Tuning a nanobody against a Flavobacteriales sulfurtransferase

An aspartate near the end of the target chain offered a negative charge to any approaching binder. It lay in a helix of a Flavobacteriales sulfurtransferase, at a site that also took in hydrophobic side chains, strands and loops. The binder was a nanobody, and all structures and binding changes described here came from computational prediction, not measurement.

Target sequence: MKATIIDVRTVEEFKQSSVQGSLNIPVQEIVQHAEEIKNMEGPIIFCCKSGHRSGLATDYFKGLGVDCSNGGSWLDLM

Starting nanobody: DVQLQASGGGSVQAGGSLRLSCVASQNVLNSKIVGWYRQVPGSQRERVALIVGTGIIFAGSVEGRFTISRDNAKNSIYLQMNNLKPEDSAVYYCRAKGDLEYWGQGTQVTVSS

The two are predicted to dock like this:
Amino acid sequence: MKATIIDVRTVEEFKQSSVQGSLNIPVQEIVQHAEEIKNMEGPIIFCCKSGHRSGLATDYFKGLGVDCSNGGSWLDLM
Amino acid sequence: DVQLQASGGGSVQAGGSLRLSCVASQNVLNSKIVGWYRQVPGSQRERVALIVGTGIIFAGSVEGRFTISRDNAKNSIYLQMNNLKPEDSAVYYCRAKGDLEYWGQGTQVTVSS
Repeated sequence: MKATIIDVRTVEEFKQSSVQGSLNIPVQEIVQHAEEIKNMEGPIIFCCKSGHRSGLATDYFKGLGVDCSNGGSWLDLM
Repeated sequence: DVQLQASGGGSVQAGGSLRLSCVASQNVLNSKIVGWYRQVPGSQRERVALIVGTGIIFAGSVEGRFTISRDNAKNSIYLQMNNLKPEDSAVYYCRAKGDLEYWGQGTQVTVSS
């Protein structure tokens, strides 16, 4: 199923370079977007620089029943 | 040792279809990221389609025309390519990335008008 990629790096990191078509929601703000994310169609792939921040986001949203995966580094998705 | 073997390439006319297969010698196609890239000589290798968990990512140029699937029982992934265009001509490589990264040797796809 086609996935939505959410890059949880800072806005500044995302603006420098990012996966084409991905969304940026910094990890510090991700909980504020919980309802939006829960209502997204299809699986979600979280990514960041090293996989740590995206792992935190993945664990949180899996706990809410969201179909999501830790995509690790945004570079590995290129 | 782990080996990825890509097959199914060939020559077709525009509008045709091909199905690529990639079989692993070990269970590495359960990796975090598995999928297909392609490369035209003189260009960088580009993402075609990846499976990440339950999600699939496509290159925009192939979206709606290509599908990707995984058969864990056969240690295989597949790329179904429909409505092929001359621009799809390339060597197609399968990839598995977890802690380690593995690439297949590639299979040539040639689409003539």

Residues are numbered sequentially along each chain, not by an antibody scheme. The aspartate was the target's Asp76, followed by Leu77 and Met78. The nanobody met this stretch with CDR1, CDR3, part of CDR2 and the framework, while CDR2 also reached the target's N-terminus and the strand residues Ile5 and Ile45. Each trial made a mutation in the incumbent, the best design so far, and was judged against it.

The first trial, G53L, replaced a CDR2 glycine that grazed the target's Ser69. It was predicted to impair binding severely. The leucine rested against Ser69, and some contacts formed elsewhere, but the binder lost the hydrogen bond from Thr54 to target Asp67, the salt bridge from Arg95 to target Asp76, and the packing of Ile57 against target Ile45. Making room for the side chain probably displaced the loop.

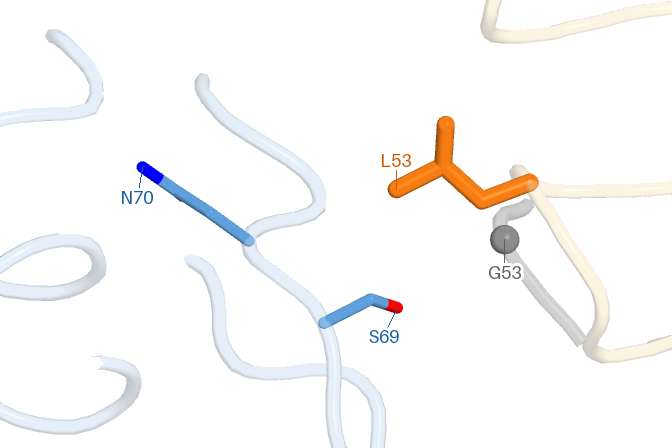
The binder's G53L mutation beside target Ser69 and Asn70, with the old side chain in gray, the new one in orange and target residues in blue. These views use one predicted model apiece and draw its polar contacts as dashes; the description keeps to bonds found in a majority of the models.

T54K changed the neighboring CDR2 threonine, which hydrogen-bonded to the target's Asp67. The modelled interaction got weaker. Although lysine might seem a natural partner for aspartate, it only brushed target Met1, Asp67 and Ser69, and the hydrogen bond was gone. Its long side chain apparently could not place its polar end where threonine had.

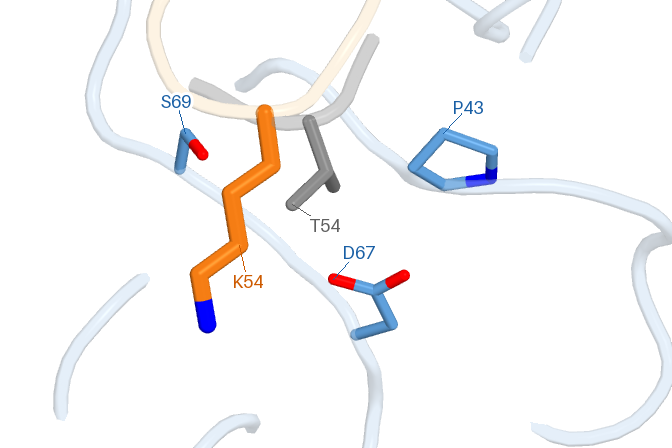
T54K with target Pro43, Asp67 and Ser69.

G55V added a branched side chain to CDR2 where glycine lightly touched the target's Met1, Ala3, Pro43 and Ile45. This was computed to be highly unfavorable. Valine pressed against target Pro43, Ile45 and Ser69, and the binder's Val52 gained contacts, but its Thr54 lost the hydrogen bond and its Arg47 and Leu50 lost packing. The space was probably too tight to fill without shifting the binder.

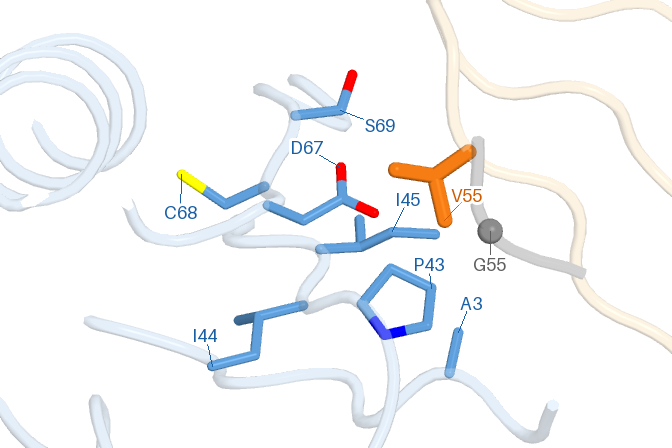
G55V among target Ala3, Pro43, Ile45, Asp67 and Ser69.

L50F enlarged a CDR2 leucine that lay against the target's Leu77. The mutation was predicted to diminish binding. Phenylalanine kept the same partner, so the contacts did not explain the decline, though a rigid ring may have fitted less comfortably than leucine.

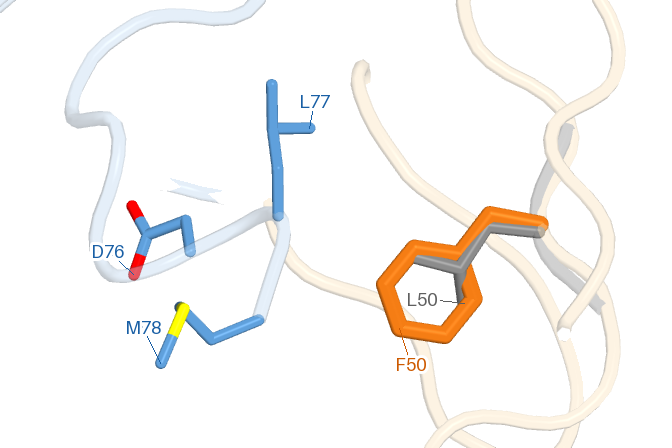
L50F near target Asp76, Leu77 and Met78.

In CDR3, R95Y replaced an arginine that formed a salt bridge with the target's Asp76 and a hydrogen bond to its backbone. The change was predicted to be very damaging. Tyrosine made only glancing contact with Asp76, and the binder's Ile57 also came away from target Ile45. A neutral ring seemed a poor substitute for a group that both complemented the charge and bonded to the main chain.

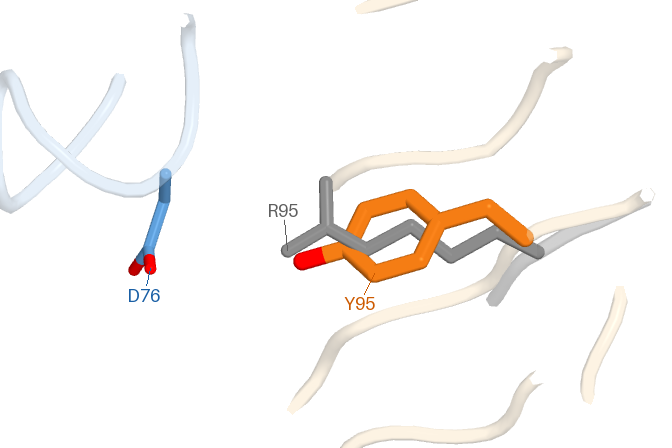
R95Y with target Asp76.

K97D reversed the charge of a CDR3 lysine that leaned on the target's Asp76 and formed a salt bridge with it. The modelled interaction became much weaker. The new aspartate sat close to Asp76, most likely turning attraction into repulsion.

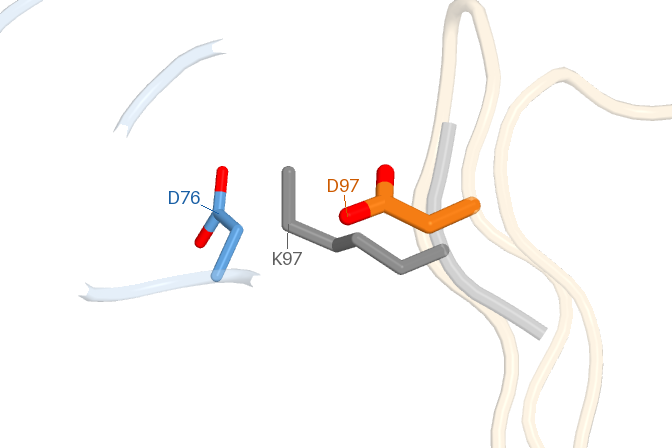
K97D with target Asp76.

G55N put a polar side chain on the CDR2 glycine that skimmed the target's Met1, Ala3, Pro43 and Ile45. A sharp loss of binding was predicted. Asparagine contacted target Pro43 and Ile45 and hydrogen-bonded to Ser69, but the binder's Thr54 lost its bond to target Asp67, and its Ile56 lost a backbone bond to target Met1. As with valine, new local contacts came at the expense of established ones, suggesting a problem of space more than polarity.

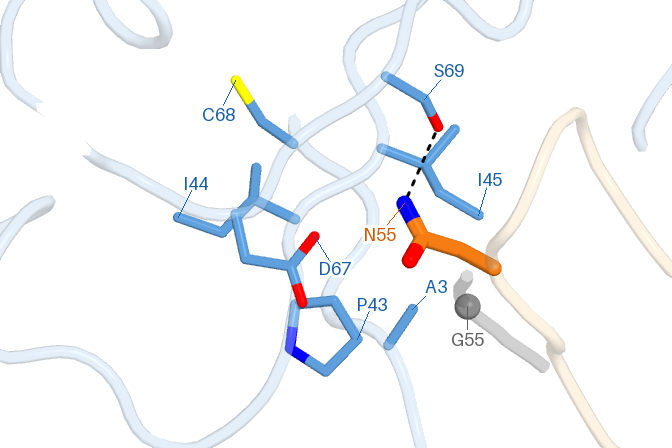
G55N among target Ala3, Pro43, Ile45, Asp67 and Ser69.

V52F enlarged the CDR2 valine that rested on the target's Ile45. It was computed to be strongly unfavorable. The ring reached target Ser69, Asn70 and Gly71 as well as Ile45, yet the salt bridge between binder Arg95 and target Asp76 disappeared. The extra bulk may have levered the binder out of position, so a broader contact did not mean a better fit.

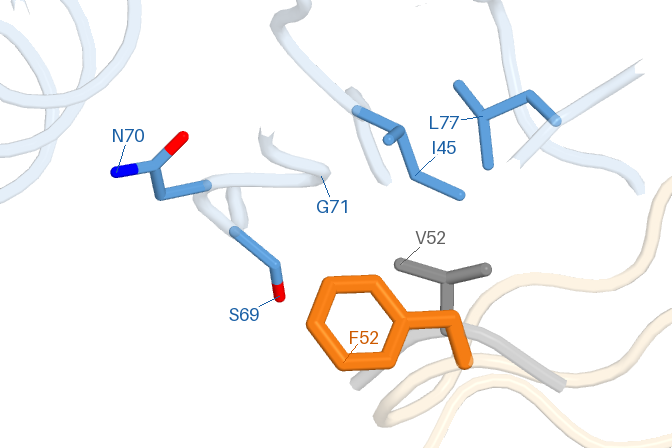
V52F with target Ile45, Ser69, Asn70, Gly71 and Leu77.

K32R exchanged a CDR1 lysine that made only faint contact with the target's Asn70, Gly71 and Gly72. It was predicted to improve binding, and this design became the incumbent. Arginine settled against Gly71 with no contacts lost elsewhere. Glycine leaves the backbone exposed, which plausibly suited the flat guanidinium group, and the positive charge was retained.

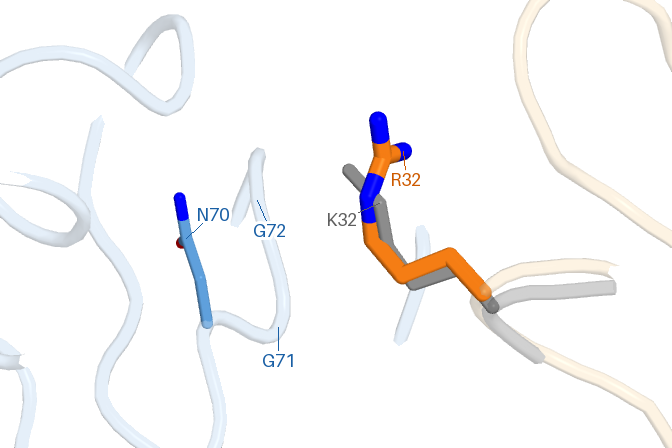
K32R beside target Asn70, Gly71 and Gly72.

With Arg32 in place, I56V shortened a CDR2 isoleucine whose backbone hydrogen-bonded to the backbone of the target's Met1 and Ala3. The mutation was predicted to be tolerated, with essentially no change, and the incumbent stayed. Valine kept the same bonds, as would be expected for a contact made through the main chain.

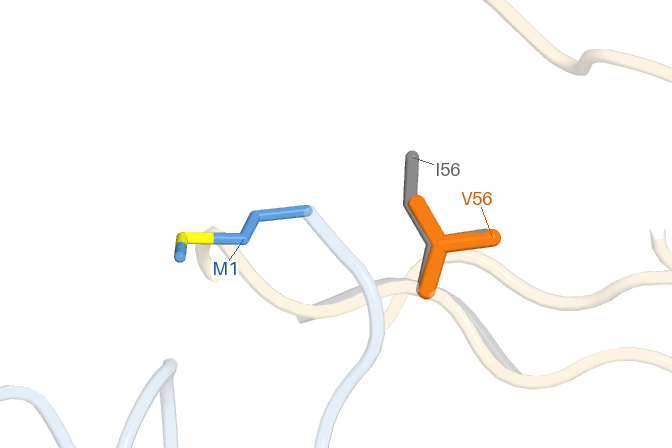
I56V next to target Met1.

I56S made the same binder position small and polar, again replacing the isoleucine whose main chain paired with target Met1 and Ala3. This was predicted to boost binding, and Ser56 joined Arg32 in the incumbent. The backbone bonds persisted, while the binder's Ile57 lost its packing against target Ile45. These contacts did not account for the gain. Possibly serine suited a solvent-facing position better than either isoleucine or valine.

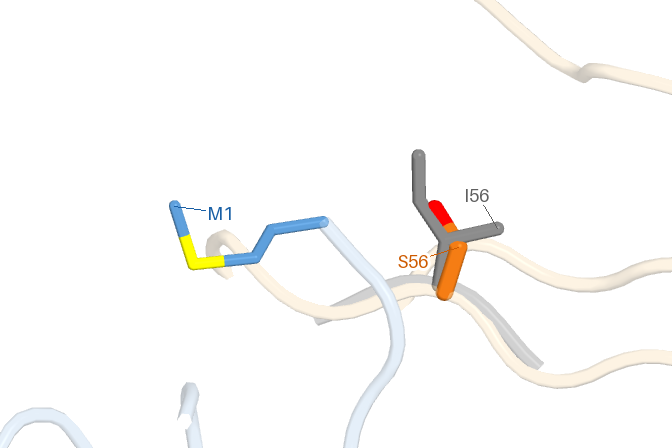
I56S next to target Met1.

I57R introduced a charge at the next CDR2 position, where isoleucine now nestled against the target's Ile5 and Leu77. Binding was predicted to be greatly impaired. Arginine still touched Ile5 and found a hydrogen bond to the backbone of target Gln20, but it gave up Leu77. One polar bond probably could not repay the cost of placing a charge in a hydrophobic patch.

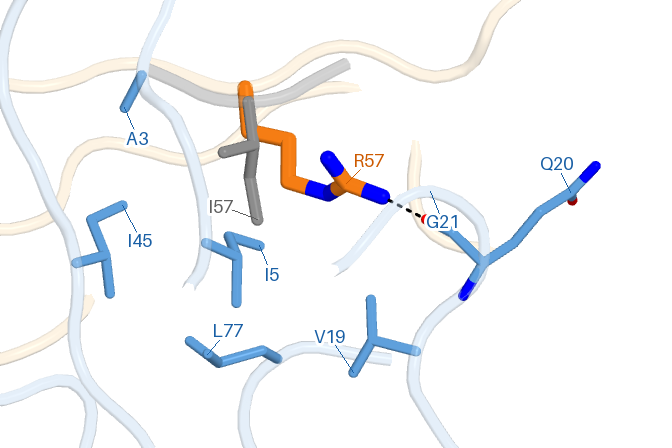
I57R among target Ile5, Val19, Gln20, Ile45 and Leu77.

G55Y placed an aromatic ring at the CDR2 glycine, which in this incumbent lay lightly against the target's Met1, Ala3 and Pro43. It was predicted to be severely damaging. The complex could not be modelled reliably, so no new contacts could be assigned, but the result was consistent with a lack of room.

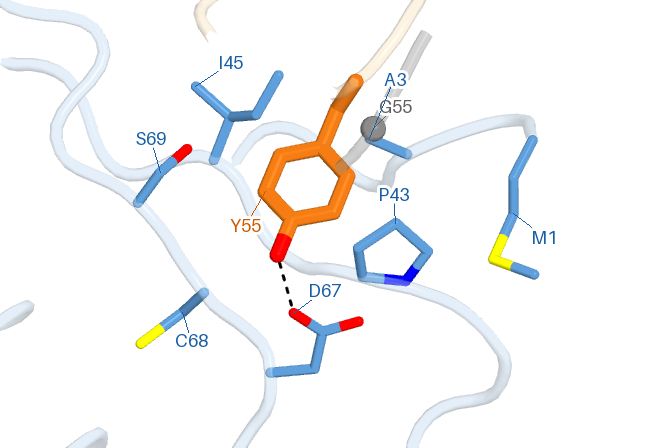
G55Y with target Met1, Ala3, Pro43, Ile45 and Ser69.

G55R gave that same binder glycine, close to target Met1, Ala3 and Pro43, a long and flexible side chain. The modelled interaction got far weaker, and again the binding arrangement was too uncertain to interpret. Branched, polar, aromatic and charged replacements had all fared badly, which pointed to a need for glycine's small size or its backbone freedom.

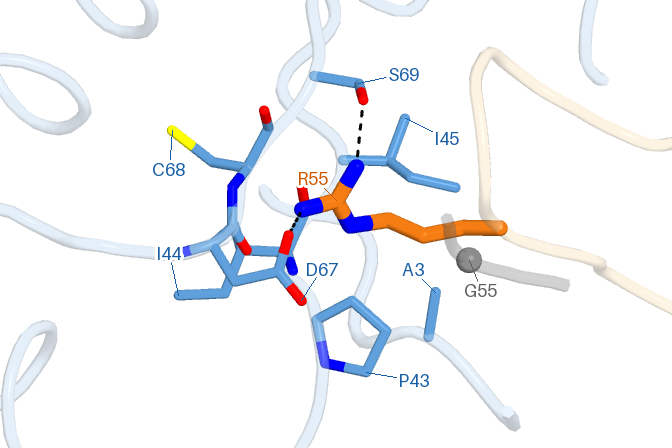
G55R with target Ala3, Pro43, Ile45, Asp67 and Ser69.

G53S made a modest addition to the CDR2 glycine that grazed the target's Ser69. The mutation was computed to be very unfavorable. The new serine touched Ser69 just as lightly, while binder Thr54 lost its bond to target Asp67 and binder Ile33 lost its packing against target Leu77. Since serine and leucine both broke the Thr54 bond, the loop may have depended on a backbone shape that glycine adopts most easily.

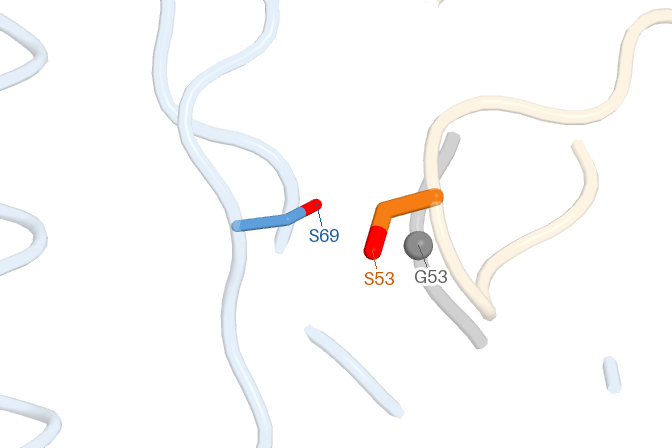
G53S beside target Ser69.

T54N swapped the CDR2 threonine that hydrogen-bonded to the target's Asp67 for another short polar residue. Predicted binding was about unchanged, and the incumbent kept threonine. Asparagine preserved the hydrogen bond and also lay against Asp67. Taken with the lysine result, this suggested that the position needed a donor of the right reach.

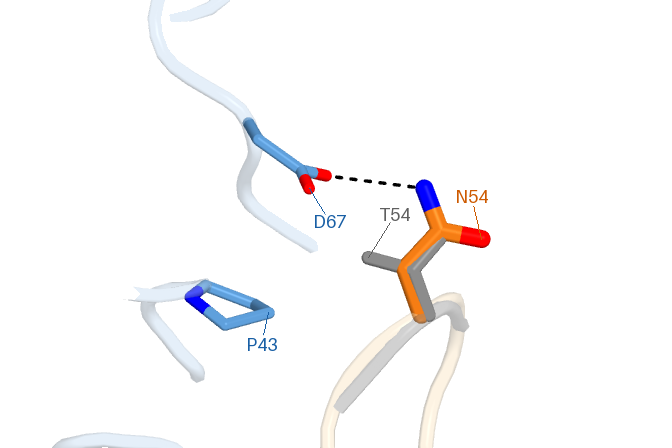
T54N with target Pro43 and Asp67.

I33R replaced a CDR1 isoleucine that sat against the target's Asp76 and Leu77. It was predicted to diminish binding substantially. Arginine formed a salt bridge with Asp76 and a hydrogen bond to the backbone of target Gly71, but no longer covered Leu77. With binder Arg95 and Lys97 already engaging Asp76, another positive charge probably added less than the hydrophobic contact had been worth.

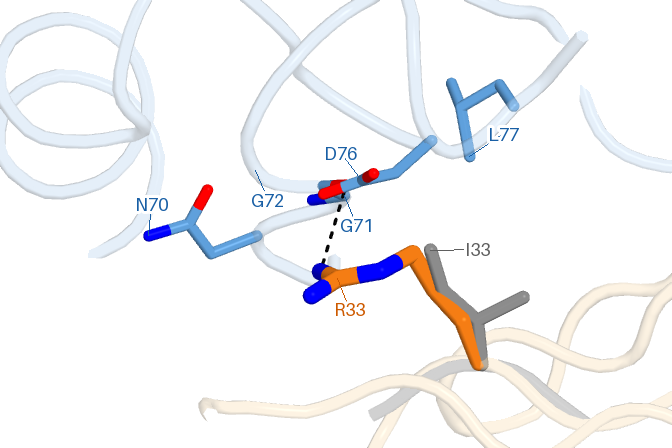
I33R with target Gly71, Asp76 and Leu77.

The best design overall carried K32R and I56S. It was predicted to bind better than the starting nanobody, and its interface was modelled with confidence.

Final nanobody: DVQLQASGGGSVQAGGSLRLSCVASQNVLNSRIVGWYRQVPGSQRERVALIVGTGSIFAGSVEGRFTISRDNAKNSIYLQMNNLKPEDSAVYYCRAKGDLEYWGQGTQVTVSS

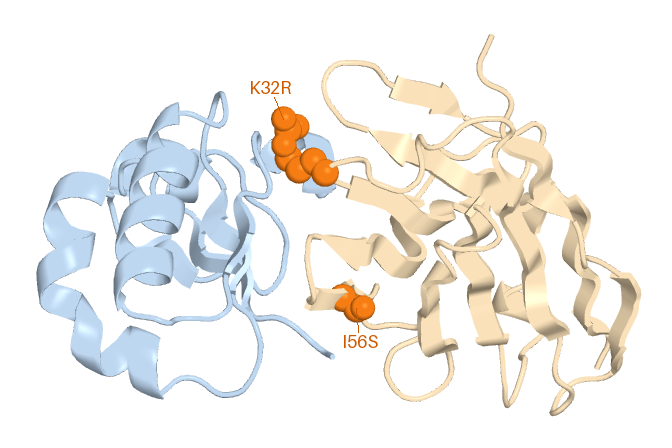
The final complex, with the target in pale blue, the binder in pale orange and the side chains that differ from the start as orange spheres.

For this target, the predictions favored positive side chains at binder positions 95 and 97 to meet Asp76, surrounded by aliphatic ones: Ile33, Leu50 and Ile57 against target Leu77, Ile57 also against target Ile5, and Val52 against target Ile45. Along the edges, they favored binder Arg32 over the target's Asn70 and Gly71, threonine or asparagine at 54 to bond with target Asp67, and serine at 56, whose backbone paired with target Met1 and Ala3. The framework's Tyr37 and Arg47 held target Met78 and Leu77, and its Glu63 paired with target Lys2, though none of these was varied.

The predictions argued against replacing the binder's glycines at 53 and 55, putting aromatic rings at 50 or 52, lengthening 54 to lysine, removing or reversing the CDR3 charges, and trading isoleucine for arginine at 33 or 57. Above all, they favored keeping the existing fit intact, because a new contact seldom made up for the ones it displaced.